Designing a minibinder against a Massilia PAAR domain

A site made of loops poses a mixed chemical problem. Its exposed backbone groups need hydrogen-bond partners when water is displaced, while its nonpolar side chains need a complementary surface to rest against. Here the site belongs to a PAAR domain-containing protein from unclassified Massilia, and the binder has 77 residues.

Target sequence: MPDRFYMTLGATTTAGGEVTSASSLTAIDGAAIALEGDTVSCPRCLSDGVIAPDGPRLDVAHEGRQYALDGDLCLCKCNPPPRLVAVQTRSGQRVEA

Starting binder: GEVTISIEIFLRLERFLIEKAKELGLNNRPLIEMKNPNPDDGKGEVLDVEAFIEIVKKVAEDPEVSEEAEELLRLLQ

The predicted pose of the binder on its target:
């Protein structure tokens, strides 16, 4: 079972925002997986944020943008930054030994 | 699509694939549906085989990754 699930286009944040872009070529149930640097709306601070990795992960992008995972940060004007909340629990990374 | 590939090979090439997909105007939709929970034993279904092959052929022009890209092409055909 994965420990951290992939974030997909249209998933939400703890501040009620939504992932608005997903730049990977990979989908889960037709929704593209977002990457580090993809955009997120934030109704709390009324700014657009970007996804930033936070926490353990497998390095699957080899010097590229990392896949976004449940619990990653939305770097908008909010302080502290909101966290991403995955909408699916089927696919993700098994992180941590 | 009934074509599947190892996610491991795809992930090694992904940054090159994304770059070439952008150049070809094919970067605004997913091309792979992820089938397994973990990348190291995962499979991906190729959603648009013709588009994906076109992208991989462009990636194969880069000598840094041409061997891996040609192997991926063989699996797609």
């Amino acid at each position: 079972m994965p420990d951290r699930f992939y974030m997909t286009l249209g998933a939400t944040t703890t501040a009620g925002g939504e992932v608005t872009s997903a730049s990977s070529l990979t989908a889960i149930d037709g929704a593209a997986i977002a990457l580090e640097g993809d955009t997120v709306s934030c109704p709390r601070c009324l700014s657009d944020g970007v996804i930033a990795p936070d926490g353990p992960r497998l390095d699957v992008a080899h010097e590229g943008r990392q896949y976004a995972l449940d619990g990653d940060l939305c770097l908008c004007k909010c302080n502290p930054p909101p966290r991403l909340v995955a909408v699916q629990t089927r696919s993700g990374q098994r992180v941590e030994a | 699509g009934e074509v599947t590939i190892s996610i491991e090979i795809f992930l090694r090439l992904e940054r090159f694939l994304i770059e070439k997909a952008k150049e070809l105007g094919l970067n605004n939709r997913p091309l792979i549906e992820m089938k397994n929970p973990n990348p190291d034993d995962g499979k991906g279904e190729v959603l648009d085989v013709e588009a994906f092959i076109e992208i991989v052929k462009k990636v194969a022009e880069d000598p840094e990754v041409s061997e891996e890209a040609e192997e991926l092409l063989r699996l797609l055909q």

At the start, the binder's first helix lies against target L25, V60 and Y67, and the following loop runs along target residues 25 to 30. Structures and outcomes alike are computed rather than measured, with each effect derived by comparing predicted interfaces. Each variant is made from and compared with the best design so far, called the parent. All changes are in the binder.

1. F10L, E14R and E33M are made together. In the helix, F10 grazes target L25, T26 and Y67, while E14 rests on target Y67 and hydrogen-bonds to it. In the loop, E33 lies against target I28 and hydrogen-bonds to the backbone of target D29 and G30. The combination is predicted to impair binding, so the parent stays. No reliable pose emerges. Losing two hydrogen-bonding carboxylates may be the cause, but the three effects cannot be separated.

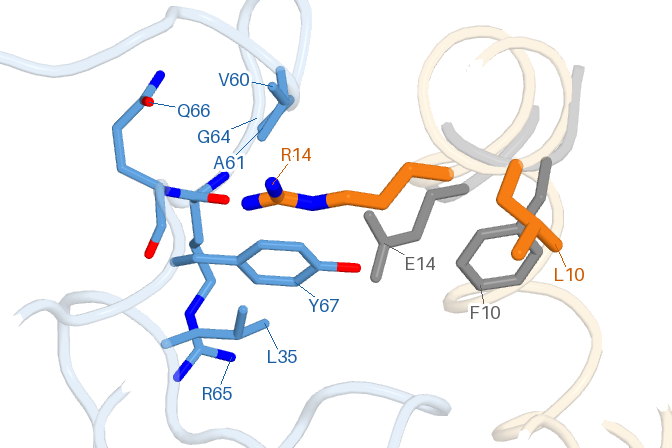
E14R and F10L are laid onto the parent's pose near target V60, A61 and Y67, with old side chains gray, new ones orange and target residues blue. The close-ups each come from a single predicted structure, whose polar contacts are dashed; the text follows the consensus of the predictions, so the two can differ.

2. L17A and I18K alter neighbors in the first helix, where L17 brushes target L25 and I18 sits against it. This variant is expected to bind less tightly than the parent and is set aside. Its placement is uncertain, but a short alanine and a charged lysine probably cover the target's leucine less well than two branched hydrocarbons.

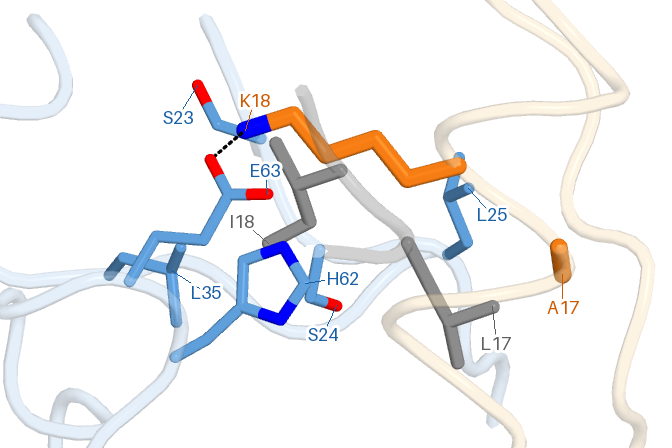
I18K and L17A are shown with target S23, S24, L25 and L35.

3. L26P changes a loop residue that has no lasting contact with the target. Placed in the parent, it shifts predicted binding very unfavorably and is dropped. No dependable pose remains. Proline restricts backbone rotation and lacks an amide hydrogen, so it may distort the link between the binder's helix and its contacting loop.

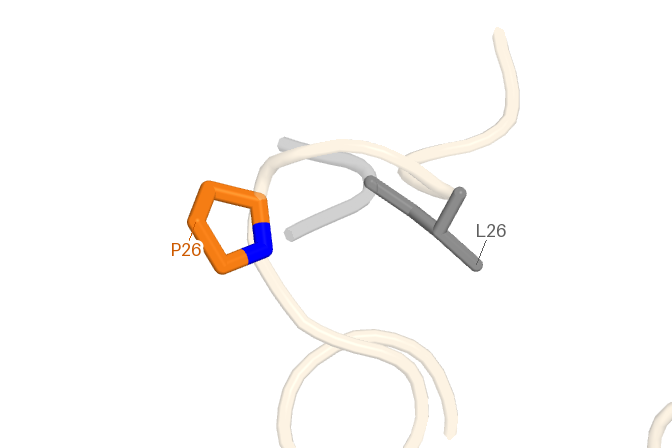
L26P is shown, with no target residue near enough to draw.

4. P30V replaces the loop proline that rests on target A27. With this change, the binder is predicted to hold the target far less firmly, and proline is retained. The variant cannot be placed with confidence. Valine is also nonpolar, which suggests that the ring's shape or rigidity matters, perhaps by aligning the backbone that follows.

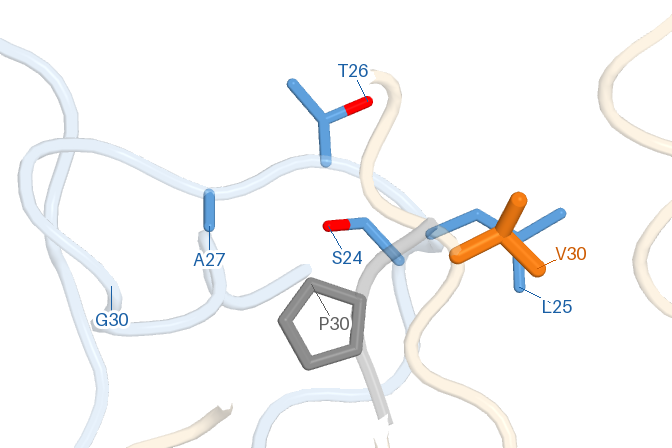
P30V is overlaid on the parent's pose beside target L25, T26 and A27.

5. E14S and E33R replace the glutamates that hydrogen-bond, respectively, to target Y67 and to the backbone of target D29 and G30. The pair greatly impairs modelled binding and is discarded, leaving no trustworthy pose. Arginine might seem a better neighbor for the acidic target D29, but any attraction appears insufficient to offset what the two changes remove.

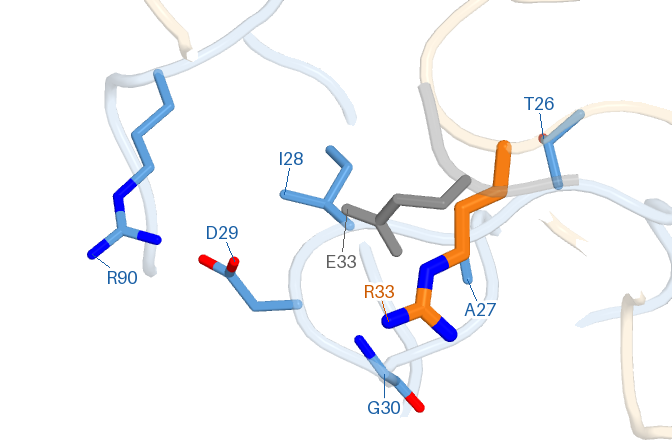
E33R is shown with target I28, D29, G30 and R90.

6. L11E, I18K and L31I alter three nonpolar contacts. Binder L11 lies on target V60 and Y67, while binder I18 and L31 both touch target L25, with L31 also pairing to its backbone. This variant is predicted to bind much less tightly than the parent and is not kept. Its contacts are unresolved, though placing charges against nonpolar surfaces plausibly costs hydration without supplying a partner.

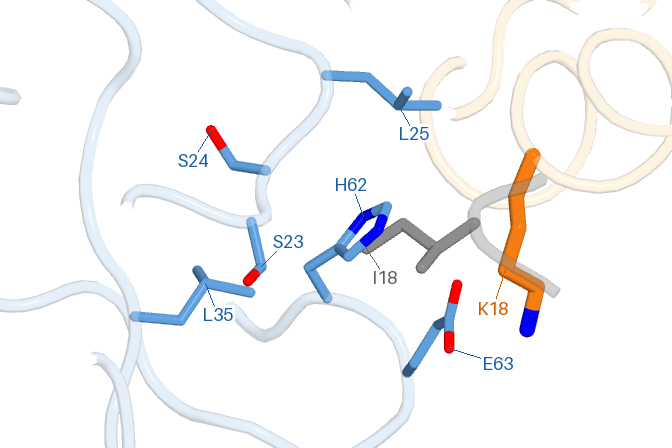
I18K is shown with target S23, S24, L25 and L35.

7. E33A shortens the side chain that touches target I28 and hydrogen-bonds to the backbone of target D29 and G30. In the parent, it shifts computed binding sharply for the worse, so glutamate stays. No clear pose is found. A carboxylate can accept hydrogen bonds from backbone amides, and these bonds, together with packing, seem to outweigh any repulsion from target D29.

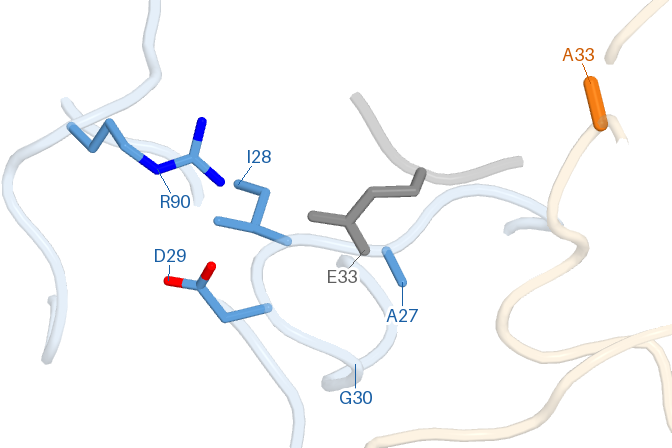
E33A is laid onto the parent's pose beside target I28, D29 and G30.

8. L26Y puts an aromatic ring at a loop position without steady target contact. With it, the binder is predicted to hold the target more firmly, and this variant becomes the parent. The tyrosine makes no lasting contact either, but binder P30 now rests on target T26. Given the opposite result with proline, binder position 26 may act by shaping the loop.

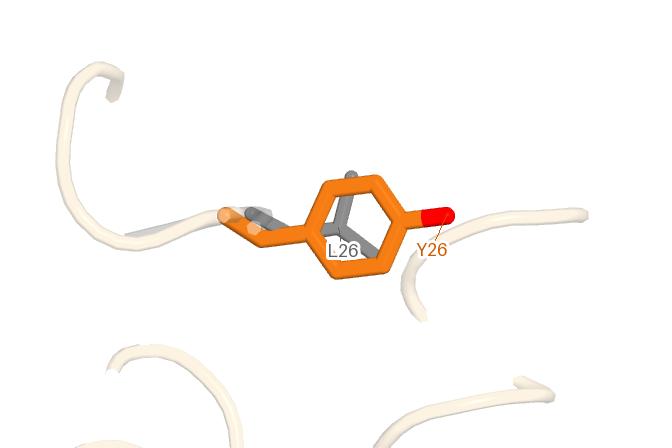
L26Y is shown, with no target residue within drawing range.

9. L31F and G44V come together. L31 pairs its backbone with target L25, while G44, in the second strand, has no persistent target contact. The pair improves predicted binding and is carried forward. Binder F31 keeps the backbone bond, and V44 stays out of contact. Binder F10 gains packing against target T26 and the backbone of binder M34 bonds to target S91, while binder E33 loses its bond to target G30. The interface may have settled differently, but neither change can be credited alone.

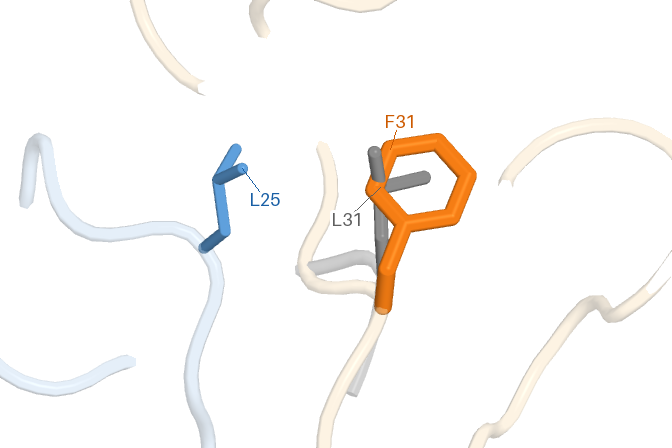
L31F is shown beside target L25.

10. G42D replaces a loop glycine that does not steadily touch the target. This variant is expected to bind far less tightly than the parent and is dropped. With no reliable pose, contacts offer no explanation. The loop may need backbone angles that glycine adopts more easily, or may tolerate the added charge poorly.

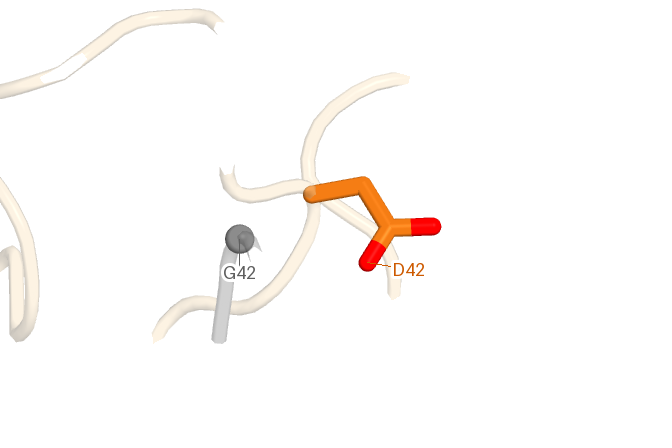
G42D is shown, with no target residue close enough to include.

11. L47K puts a charge at another loop position without lasting target contact. Placed in the parent, it shifts modelled binding very unfavorably, so leucine stays. The lysine does not engage the target. The contacts of binder F10 with target T26 and binder M34 with target S91 disappear, while binder P30 meets target L25 and binder E33 regains its bond to target G30. Leucine may support the binder's own fold and so position the interface indirectly.

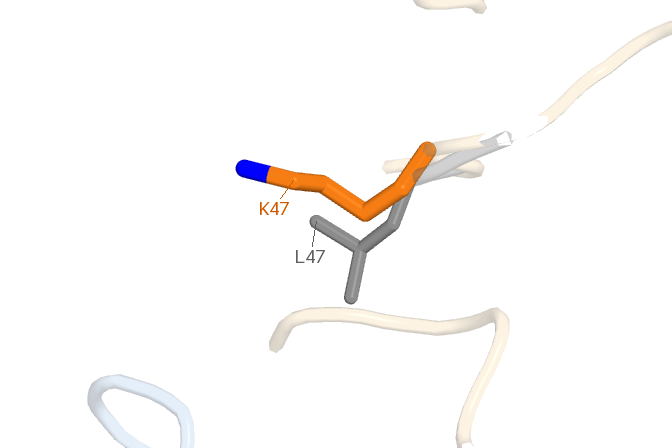
L47K is shown, with the target too distant to draw.

12. E33Y exchanges the glutamate that lies on target I28 and, in this parent, bonds to the backbone of target D29. With tyrosine, the binder is predicted to hold the target much less firmly, and the parent stands. The pose is uncertain. A larger packing surface apparently cannot substitute for the carboxylate, and the ring may also crowd the target loop.

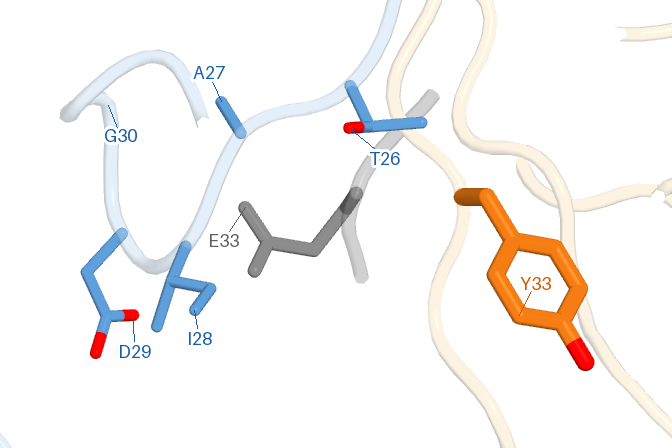
E33Y is overlaid on the parent's pose near target I28, D29 and G30.

13. E2P, V59A and S66R alter the binder's N-terminal loop, second helix and third helix, at positions with no steady target contact. Together they improve computed binding, and all three enter the parent. None of the new residues engages the target, so the contacts do not explain the gain, and each change's share is unknown.

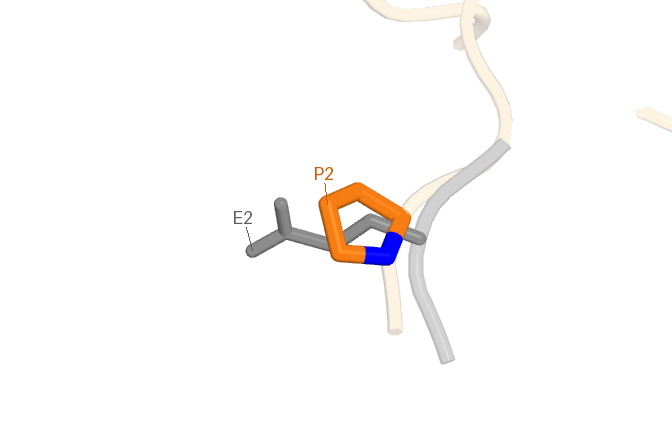
E2P is shown, with no target residue near enough to appear.

14. I32V trims one carbon from a loop residue that rests on target T26 and pairs its backbone with target L25 and A27. This variant is predicted to bind more tightly than the parent and replaces it. Valine keeps those contacts. Binder E33 gains packing against target A27 and a bond to the backbone of target G30, and a backbone bond of binder M34 moves from target S91 to R90. Binder F10 leaves target T26, and binder K35 loses a salt bridge with target D29. The smaller side chain, still β-branched and suited to an extended backbone, may let the loop seat better.

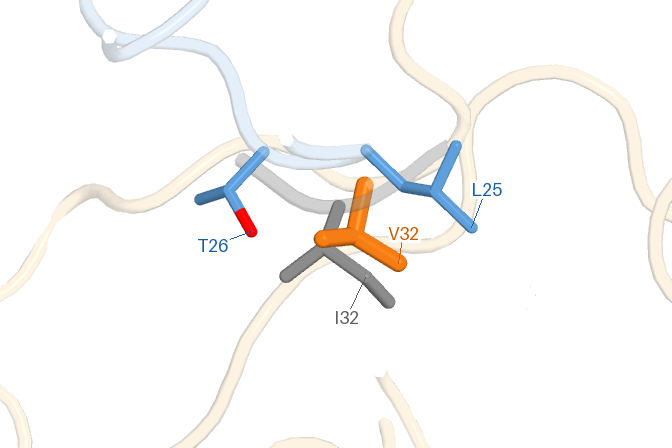
I32V is shown beside target L25 and T26.

15. E33H replaces the glutamate that now touches target A27 and I28 and bonds to the backbone of target D29 and G30. In the parent, it shifts predicted binding strongly for the worse and is not kept. No dependable pose results. Histidine can form hydrogen bonds, but its ring probably cannot mimic the two acceptor oxygens of a carboxylate.

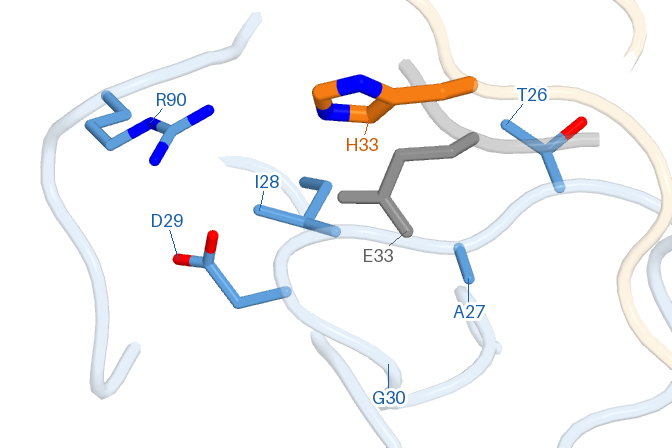
E33H is shown with target A27, I28, D29 and G30.

16. F10L removes an aromatic ring from the first helix, where it now lies against target L25. With leucine, the binder is expected to hold the target far less firmly, so phenylalanine stays. The variant has no well-defined placement. Nonpolar character alone seems insufficient here, and the ring's size may be needed to fill the space between helix and target.

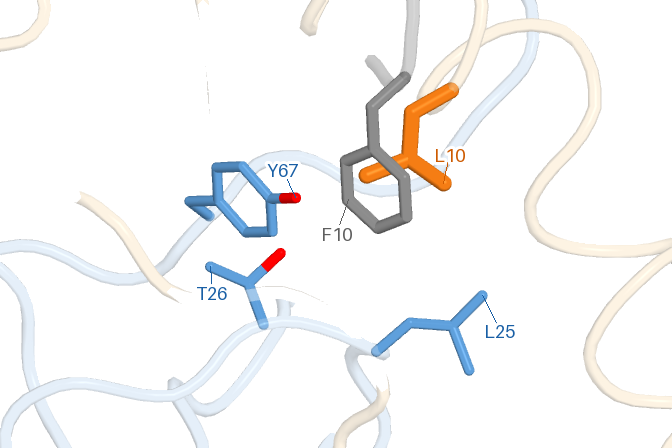
F10L is shown with target L25, T26 and Y67.

17. E14T, F31R and M34S are combined. Binder E14 now hydrogen-bonds to target T26, Y67 and the backbone of L25, and binder F31 pairs with that same backbone. Binder M34 nestles among target Y6, T26, I33 and S91, with backbone bonds to target A27 and R90. The combination greatly impairs predicted binding and is discarded. No reliable pose is available. Threonine may fall short of the glutamate's partners and serine may leave the methionine's space empty, though no single change is isolated.

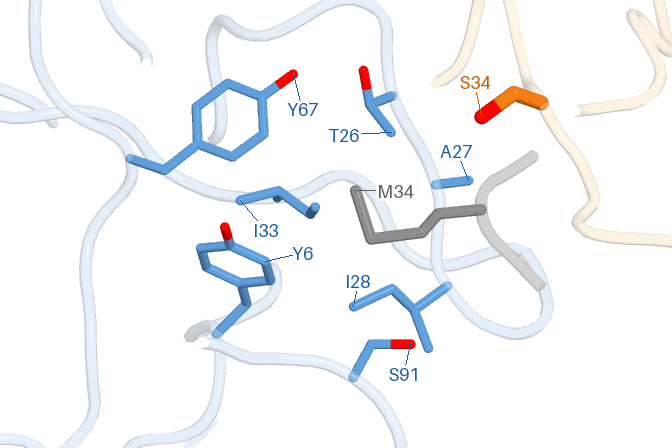
M34S is laid onto the parent's pose among target Y6, T26, I33 and S91.

The best design is variant 14, which carries E2P, L26Y, L31F, I32V, G44V, V59A and S66R. Its interface is modelled with confidence, and its predicted binding is far better than that of the starting binder.

Final binder: GPVTISIEIFLRLERFLIEKAKELGYNNRPFVEMKNPNPDDGKVEVLDVEAFIEIVKKAAEDPEVREEAEELLRLLQ

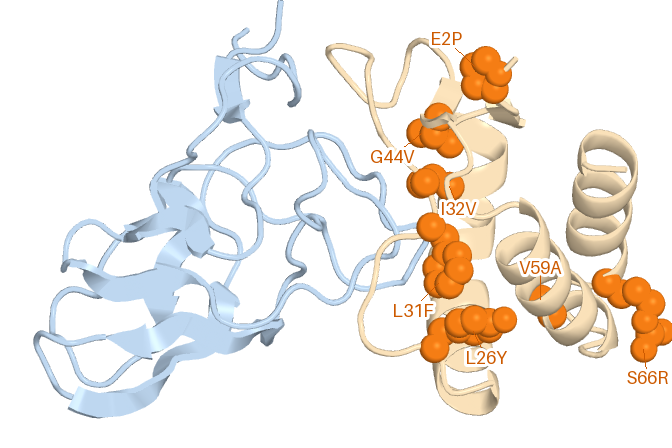
The final complex is shown with the target pale blue, the binder pale orange and the side chains that differ from the start as orange spheres.

Against this target, the predictions favor a binder loop, positions 30 to 34, that pairs its backbone with target L25 and A27. They prefer proline to valine at 30, and valine to isoleucine at 32. The clearest preference is for glutamate at 33, which bonds to the target backbone despite the nearby acid; alanine, tyrosine and histidine each fare far worse. The best design also has phenylalanine at 31 and a long, nonpolar methionine at 34, although neither position is tested alone.

On the binder's first helix, the predictions favor phenylalanine over leucine at 10. Combined changes suggest keeping nonpolar side chains at 11 and 18, to cover target V60, Y67 and L25, and a hydrogen-bonding glutamate at 14. Binder R12 and R15 add contacts with target H62 and E63, but their contribution is untested. Away from the interface, the predictions favor tyrosine at binder position 26, and argue against proline there, aspartate at 42 and lysine at 47.